# Editing a minibinder against a phasin domain-containing protein

The target is a phasin domain-containing protein from Paracoccaceae.

Target sequence: MVKKTETKTGMAGVFAVPDDIGLGMVNKMLRPQMAMAQAIIDQHIETLEFLKTRFERDREMLGVLSQTVDPVQAATLWSEFWQRSASDYAMESAKLSTSLQHVTEQAIKSATEESEAIAQAMTGKS

Starting binder: SPEERRRRFFGRLAGQLIVGHATLYSGMILDVFGADNEDAREYARRTVESAVETARRVIRAAD

Modelled complex:
Amino acid sequence: MVKKTETKTGMAGVFAVPDDIGLGMVNKMLRPQMAMAQAIIDQHIETLEFLKTRFERDREMLGVLSQTVDPVQAATLWSEFWQRSASDYAMESAKLSTSLQHVTEQAIKSATEESEAIAQAMTGKS
Amino acid sequence: SPEERRRRFFGRLAGQLIVGHATLYSGMILDVFGADNEDAREYARRTVESAVETARRVIRAAD
Repeated sequence: MVKKTETKTGMAGVFAVPDDIGLGMVNKMLRPQMAMAQAIIDQHIETLEFLKTRFERDREMLGVLSQTVDPVQAATLWSEFWQRSASDYAMESAKLSTSLQHVTEQAIKSATEESEAIAQAMTGKS
Repeated sequence: SPEERRRRFFGRLAGQLIVGHATLYSGMILDVFGADNEDAREYARRTVESAVETARRVIRAAD
């Protein structure tokens, strides 16, 4: 099978268009959009991991309270739980807002720089 | 009875936990997407309403 890899080869090779060149051009044209999509997906993963952790803490808190007989200790645990919960949500909100802003800014910057680089290469700048 | 009082107390705590968590989550959604975003506001409202309804069922089941 000389060729099916060589199917780009032999007699067929004379008539074949290299597919990797076409894919490379498409990837270059889509790279800013793909980077933006990957960053958005990563933010969703971060949010889901955060929510999973918060639900685990909720379940743990219910378990702790069901085994706590001292009302002073129960009140202290409850207060600390809500203080930590509110802090965690505030911190996560700030992270997500900042990350979305930075991702958007970096995607725009990267797309602009890539467009300029491509334009310079296409003009044969010397 | 002491057992009934403990069961009702735990049911109320679980209900408060459900609503409290939904409130914090809805606040995060509004912070991230903006309080003037109509879809985010509606999602946040429905999320809290659903949590309140669930909490009422949990509290009644503990009675």

All structures and binding changes here are computed predictions, unconfirmed by measurement.

## Leucine 17 to alanine

The binder's Leu17 packs against target Asp58, Leu62, Trp78, Phe81 and Trp82. With alanine, predicted binding drops sharply, and no reliable complex emerges. A lone methyl group probably leaves this largely hydrophobic pocket underfilled.

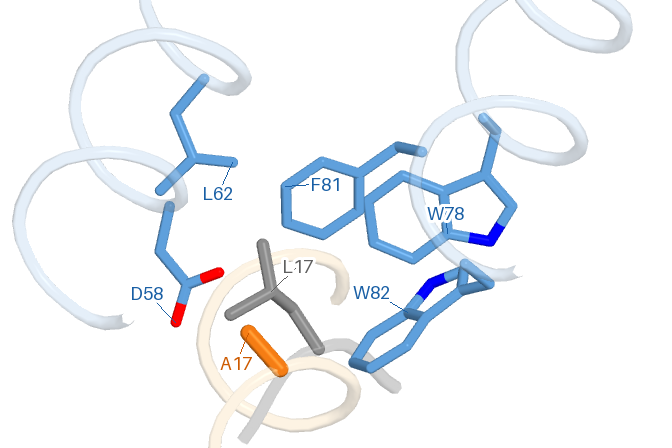
Leucine 17 to alanine near Leu62, Trp78 and Trp82, with the old side chain gray, the new one orange and target residues blue. Throughout, dashed lines are the polar contacts of just the one model drawn; the text counts only contacts that most of the models share.

## Phenylalanine 10 to leucine, leucine 24 to isoleucine, aspartate 31 to valine

Phe10 touches target Leu62 and Ser66, Leu24 lies against target Trp82, Ser85, Ala86 and Tyr89, and Asp31 hydrogen-bonds to target Ser93. Together, the edits greatly destabilize the modelled complex, leaving its arrangement uncertain. Altered packing or the lost hydrogen bond could be responsible.

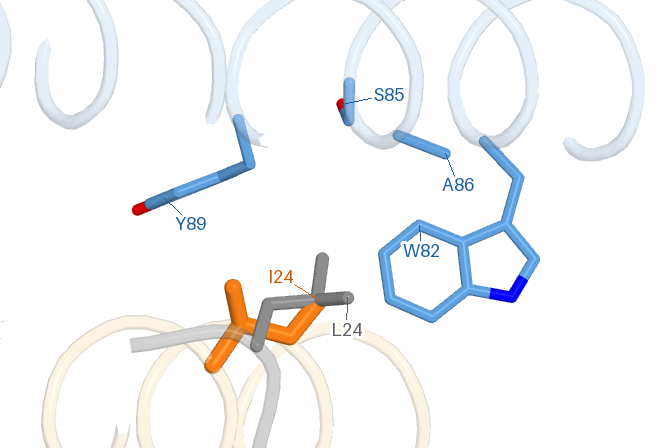
Leucine 24 to isoleucine beside target Trp82, Ser85, Ala86 and Tyr89.

## Leucine 13 to tyrosine, glutamine 16 to asparagine, histidine 21 to leucine

Leu13 and Gln16 both contact target Trp78, and Leu13 also reaches Leu65. His21 packs against target Arg54, Phe55 and Asp58 and hydrogen-bonds to Asp58 and Tyr89. Per the model, these edits probably impair recognition severely. No dependable placement is found. Leucine cannot make histidine's hydrogen bonds, though the other edits may also contribute.

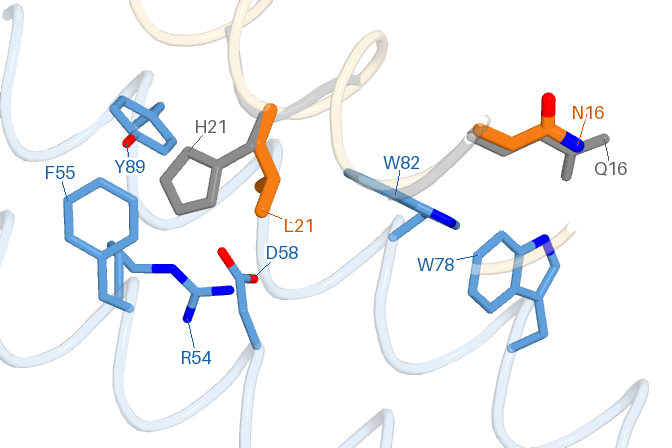
Histidine 21 to leucine and glutamine 16 to asparagine, overlaid on the parent's pose near target Asp58, Trp78 and Tyr89.

## Phenylalanine 10 to tryptophan, glutamine 16 to phenylalanine, histidine 21 to isoleucine

The original residues contact target Leu62 and Ser66, Trp78, and the site around Asp58, respectively. This variant is expected to bind far more weakly than the parent sequence, and its position on the target is unresolved. It again removes His21's polar ring, but two bulkier side chains complicate the reading.

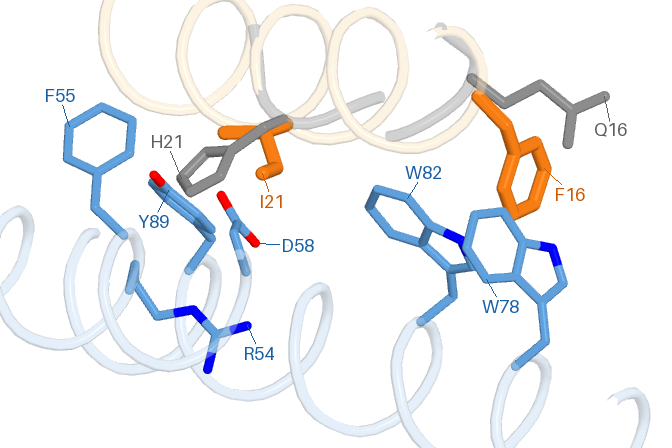
Glutamine 16 to phenylalanine and histidine 21 to isoleucine, overlaid on the parent's pose near target Asp58, Trp78 and Tyr89.

## Phenylalanine 10 to tyrosine

Phe10 rests on target Leu62 and Ser66. With tyrosine, the predicted interface is about as good as the parent's, and the edit is not kept. Tyr10 contacts target Leu65 and Ser66 and hydrogen-bonds to the backbone of Leu65 and Thr68. Those bonds may only offset the lost Leu62 contact and the cost of taking a hydroxyl out of water.

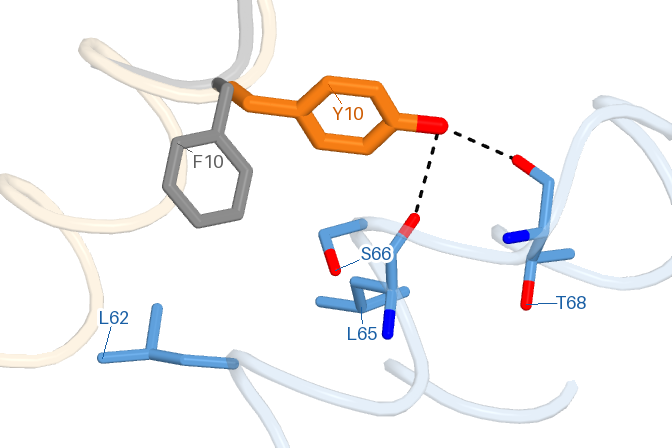
Phenylalanine 10 to tyrosine beside target Leu62, Leu65, Ser66 and Thr68.

## Histidine 21 to phenylalanine

His21 bridges target Asp58 and Tyr89 through hydrogen bonds. With phenylalanine, computed binding falls steeply, and the binder has no convincing placement. This single edit suggests that a flat ring is insufficient: the site seems to need histidine's nitrogens or its smaller size.

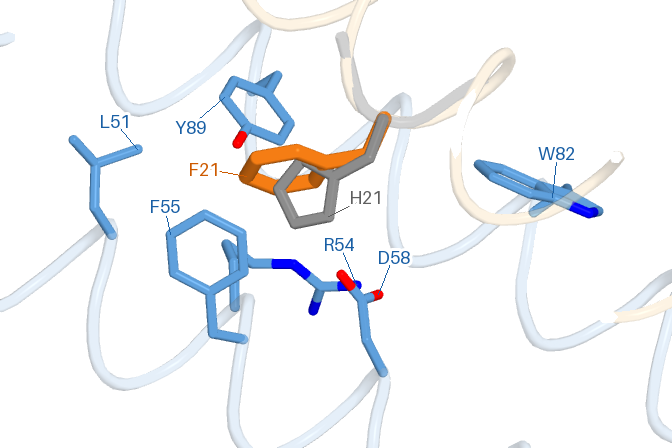
Histidine 21 to phenylalanine, overlaid on the parent's pose near target Arg54, Phe55, Asp58 and Tyr89.

## Phenylalanine 10 to methionine

The Phe10 ring sits against target Leu62 and Ser66. Methionine stabilizes the predicted complex, and this variant becomes the parent sequence. Met10 packs against target Leu65 and Ser66, where a flexible nonpolar chain may follow the surface better than a rigid ring.

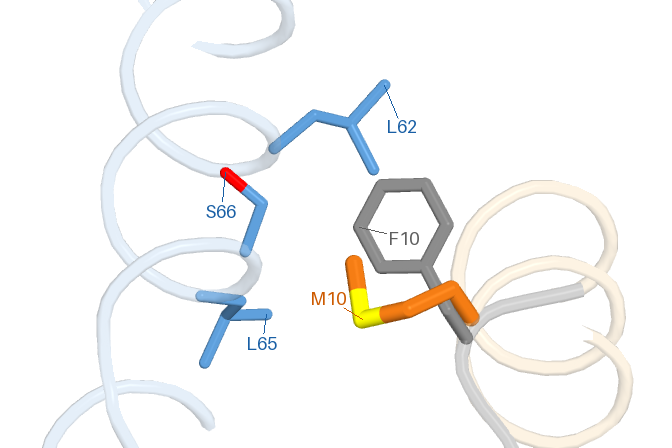
Phenylalanine 10 to methionine beside target Leu62, Leu65 and Ser66.

## Leucine 24 to alanine

Leu24 fills the space by target Trp82, Ser85, Ala86 and Tyr89. Per the model, alanine probably does major harm to recognition, and no trustworthy complex remains. It is likely too short to reach the two aromatic side chains.

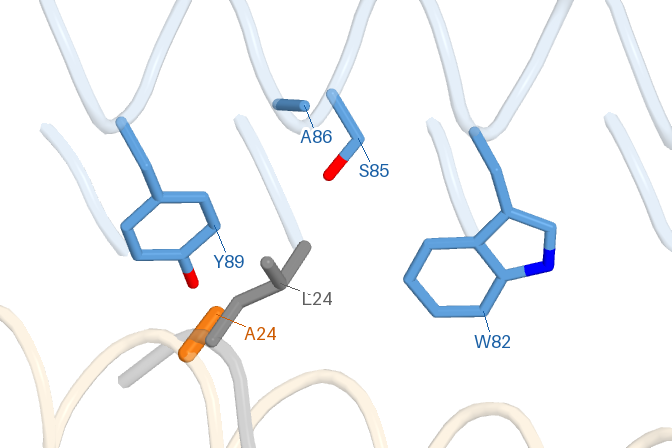
Leucine 24 to alanine beside target Trp82, Ser85, Ala86 and Tyr89.

## Glycine 20 to alanine, phenylalanine 33 to tyrosine

Gly20 grazes target Trp82, while Phe33 packs against target Leu100. The variant is expected to bind much more weakly than the parent sequence, with no settled binding geometry. A methyl group at position 20 might crowd Trp82, although neither edit is tested alone.

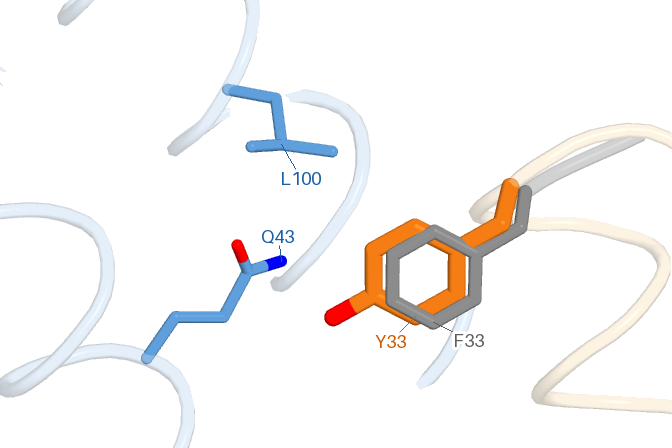
Phenylalanine 33 to tyrosine near target Gln43 and Leu100.

## Leucine 17 to phenylalanine, tyrosine 43 to phenylalanine

Leu17 occupies the target pocket by Leu62, Trp78, Phe81 and Trp82. Tyr43, on the binder's second helix, makes no lasting target contact. The modelled interface is likely worse than the parent's.

Phe17 keeps leucine's partners and adds target Met61, while Phe43 stays out of contact. However, Met10 loses target Leu65, and His21 loses both its packing against target Arg54 and its hydrogen bond to Asp58. The larger ring may displace the helix, though an indirect effect of Phe43 remains possible.

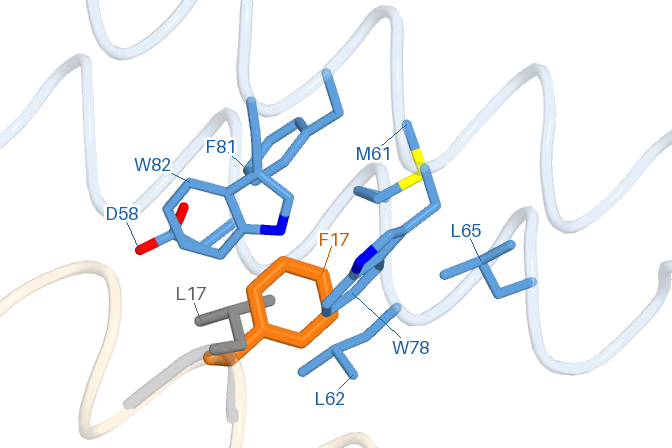
Leucine 17 to phenylalanine among target Met61, Leu62, Trp78, Phe81 and Trp82.

## Glutamine 16 to glycine, aspartate 31 to asparagine

Gln16 lies against target Trp78, and in this parent Asp31 only brushes target Ser93 and Ser97. Predicted binding stays about level, and the parent sequence is retained. Gly16 skims target Trp78 and Trp82, while Asn31 keeps the same faint contacts. Neither the glutamine side chain nor the aspartate charge appears essential.

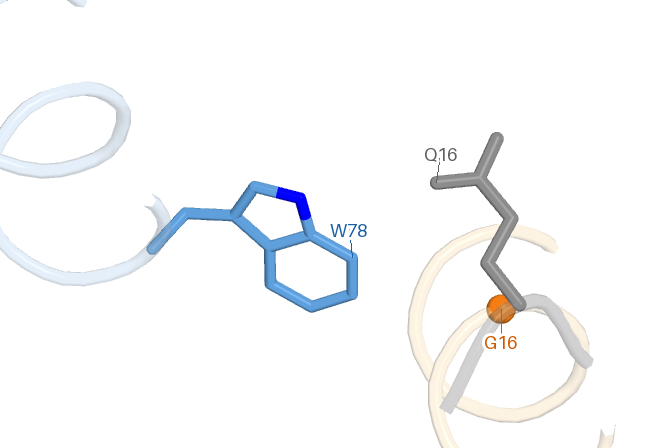
Glutamine 16 to glycine beside target Trp78.

## Glutamine 16 to glycine, phenylalanine 33 to tyrosine

Gln16 contacts target Trp78, and Phe33 contacts target Leu100. This pair strongly stabilizes the computed complex, and both edits enter the parent sequence.

Gly16 again has only glancing contact with target Trp78 and Trp82, and Tyr33 still packs against Leu100, so the contacts do not explain the gain. Gly16 brought no benefit alongside Asn31, which hints at Tyr33 or the combination. Tolerance of Tyr33 here also casts suspicion on Ala20 in the earlier pairing.

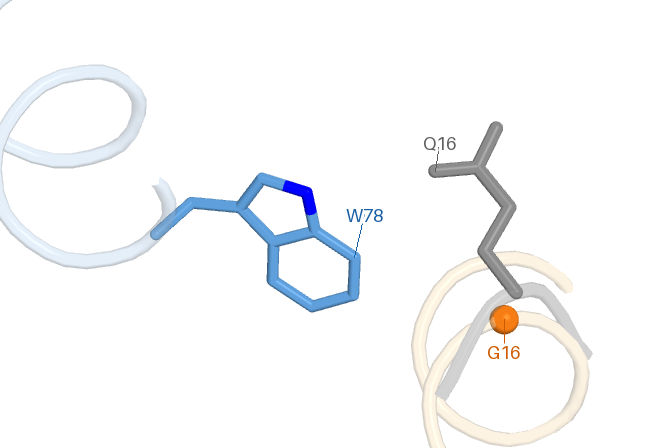
Glutamine 16 to glycine next to target Trp78.

## Arginine 6 to lysine, leucine 13 to valine, leucine 17 to valine

Arg6 hydrogen-bonds to the backbone of target Ser66. Leu13 touches target Leu65 and Trp78, and Leu17 touches target Leu62, Trp78, Phe81 and Trp82. Per the model, the edits probably enhance recognition, and all three are carried forward.

Lys6 packs against Ser66, Val13 keeps leucine's partners, and Val17 contacts Asp58 and Trp78. His21 also gains packing against target Asp58. Shorter side chains may let the helix seat better, with valine retaining bulk that alanine lacked at position 17. No single edit can be credited.

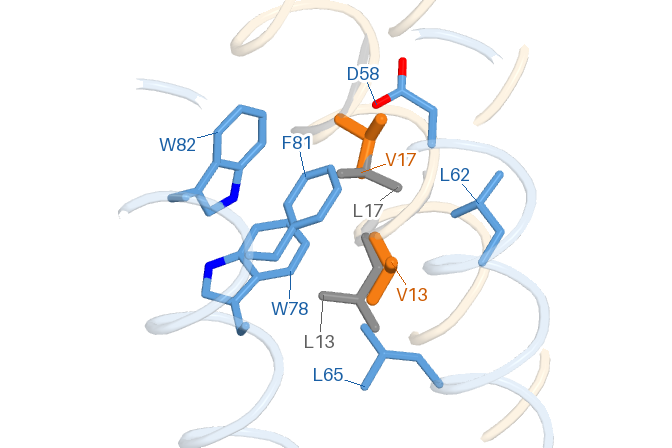
Leucine 13 to valine and leucine 17 to valine near target Asp58, Leu65 and Trp78, with the earlier binder overlaid on the new pose.

## Valine 32 to leucine

Val32 sits against target Ser93 and Leu96. The leucine variant is expected to bind far more weakly than the parent sequence. Leu32 keeps Leu96 but trades Ser93 for Ser97, suggesting that the longer side chain fits poorly where valine sat.

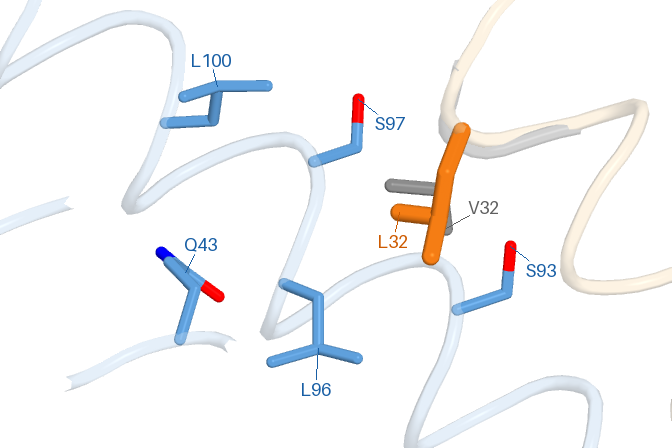
Valine 32 to leucine near target Ser93, Leu96 and Ser97.

## Lysine 6 to histidine, glycine 16 to glutamate, tyrosine 33 to valine

Lys6 contacts target Ser66, Gly16 lightly meets target Trp78 and Trp82, and Tyr33 rests on target Leu100. The predicted interface is likely poorer than the parent's.

His6 adds a hydrogen bond to the Ser66 backbone, Glu16 packs against Trp78, and Val17 gains target Phe81, but Val33 makes no stable contact. Losing Leu100, or placing a charge against Trp78, may outweigh the additions.

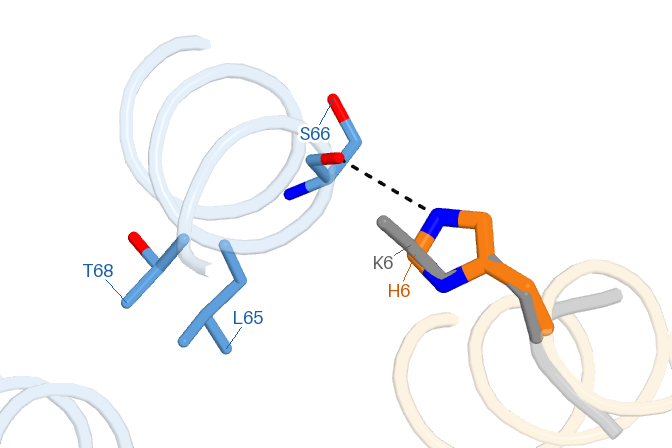
Lysine 6 to histidine near target Leu65, Ser66 and Thr68.

## Tyrosine 25 to threonine, tyrosine 33 to histidine

Tyr25 packs against target Leu51 and Tyr89, and Tyr33 against target Leu100. Modelled binding goes down drastically, without a credible docked structure. Both replacements offer less hydrophobic surface to the leucines, and either could account for the loss.

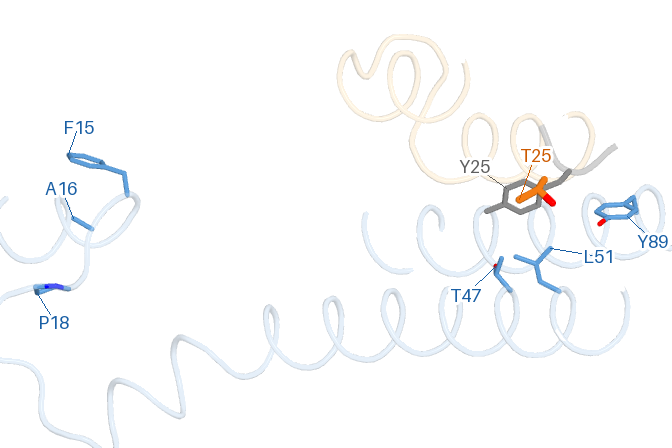
Tyrosine 25 to threonine near target Thr47, Leu51 and Tyr89.

## Tyrosine 25 to phenylalanine

The Tyr25 ring contacts target Leu51 and Tyr89. Removing its hydroxyl destabilizes the predicted complex. Phe25 keeps both partners, but His21 loses its packing against target Asp58. The hydroxyl may help position the helix, although no hydrogen bond to the target explains this.

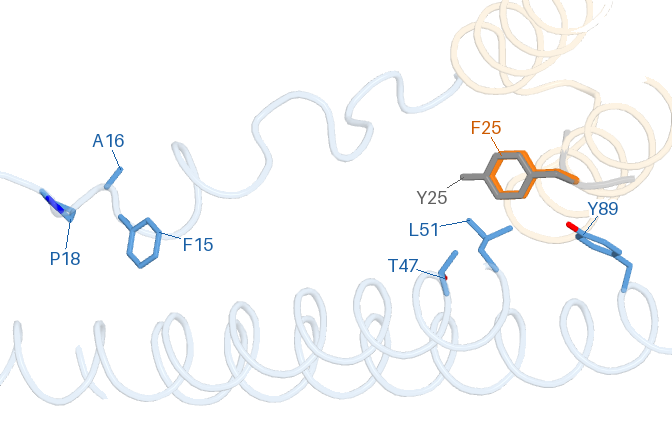
Tyrosine 25 to phenylalanine near target Thr47, Leu51 and Tyr89.

## Methionine 28 to glutamate

Met28 lies among target Tyr89, Glu92, Ser93 and Leu96. Per the model, glutamate probably impairs recognition badly, and the binder cannot be placed reliably. A negative charge likely suits neither the nonpolar surfaces nor the neighbouring Glu92.

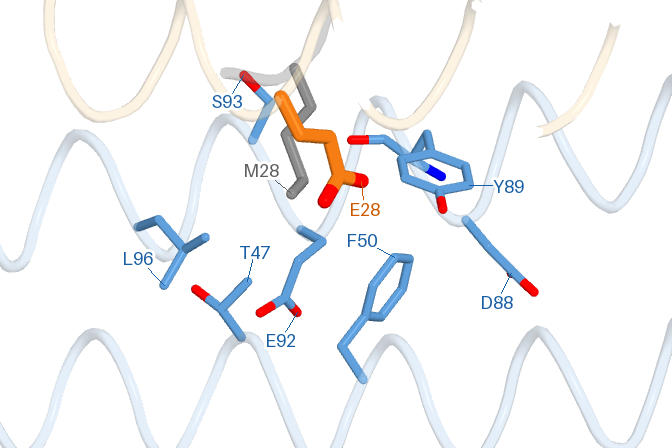
Methionine 28 to glutamate, overlaid on the parent's pose near target Tyr89, Glu92, Ser93 and Leu96.

## The final binder and what the target favors

The best design carries Lys6, Met10, Val13, Gly16, Val17 and Tyr33. It is predicted to bind far better than the starting binder, with a confidently modelled interface.

Final binder: SPEERKRRFMGRVAGGVIVGHATLYSGMILDVYGADNEDAREYARRTVESAVETARRVIRAAD

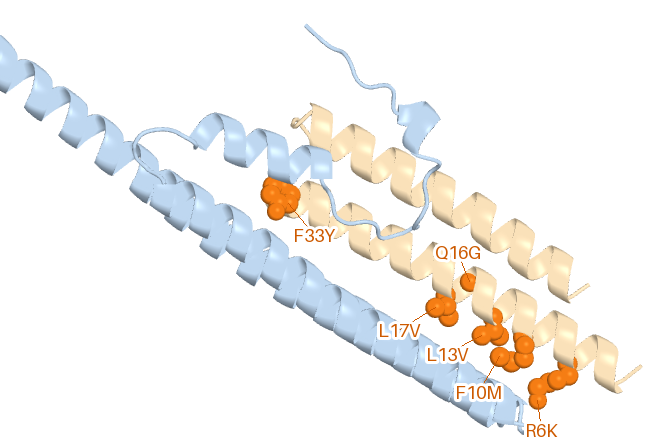
The final complex, with the target pale blue, the binder pale orange and side chains that differ from the start as orange spheres.

The predictions favor one binder helix laying nonpolar side chains along the target around a polar anchor. That anchor, His21, hydrogen-bonds to target Asp58 and Tyr89, and every variant replacing it with a hydrophobic residue fares much worse. Nearby, the preferred residues are leucine at 24 against target Trp82 and Tyr89, tyrosine at 25 against target Leu51, and uncharged methionine at 28 beside target Glu92 and Leu96.

Toward target Leu62, Leu65 and Trp78, the predictions favor flexible methionine at 10 and medium-sized aliphatic residues at 13 and 17. At the other end, they favor compact valine at 32 and tyrosine at 33 against target Leu100. Glycine at 16 and 20 is supported only by combined edits.

The changes to avoid are alanine at 17 or 24, a negative charge at 28, and extra bulk at 32 and probably at 17 and 20. Added contacts bring no assured predicted gain, especially when His21 loosens its hold on target Asp58.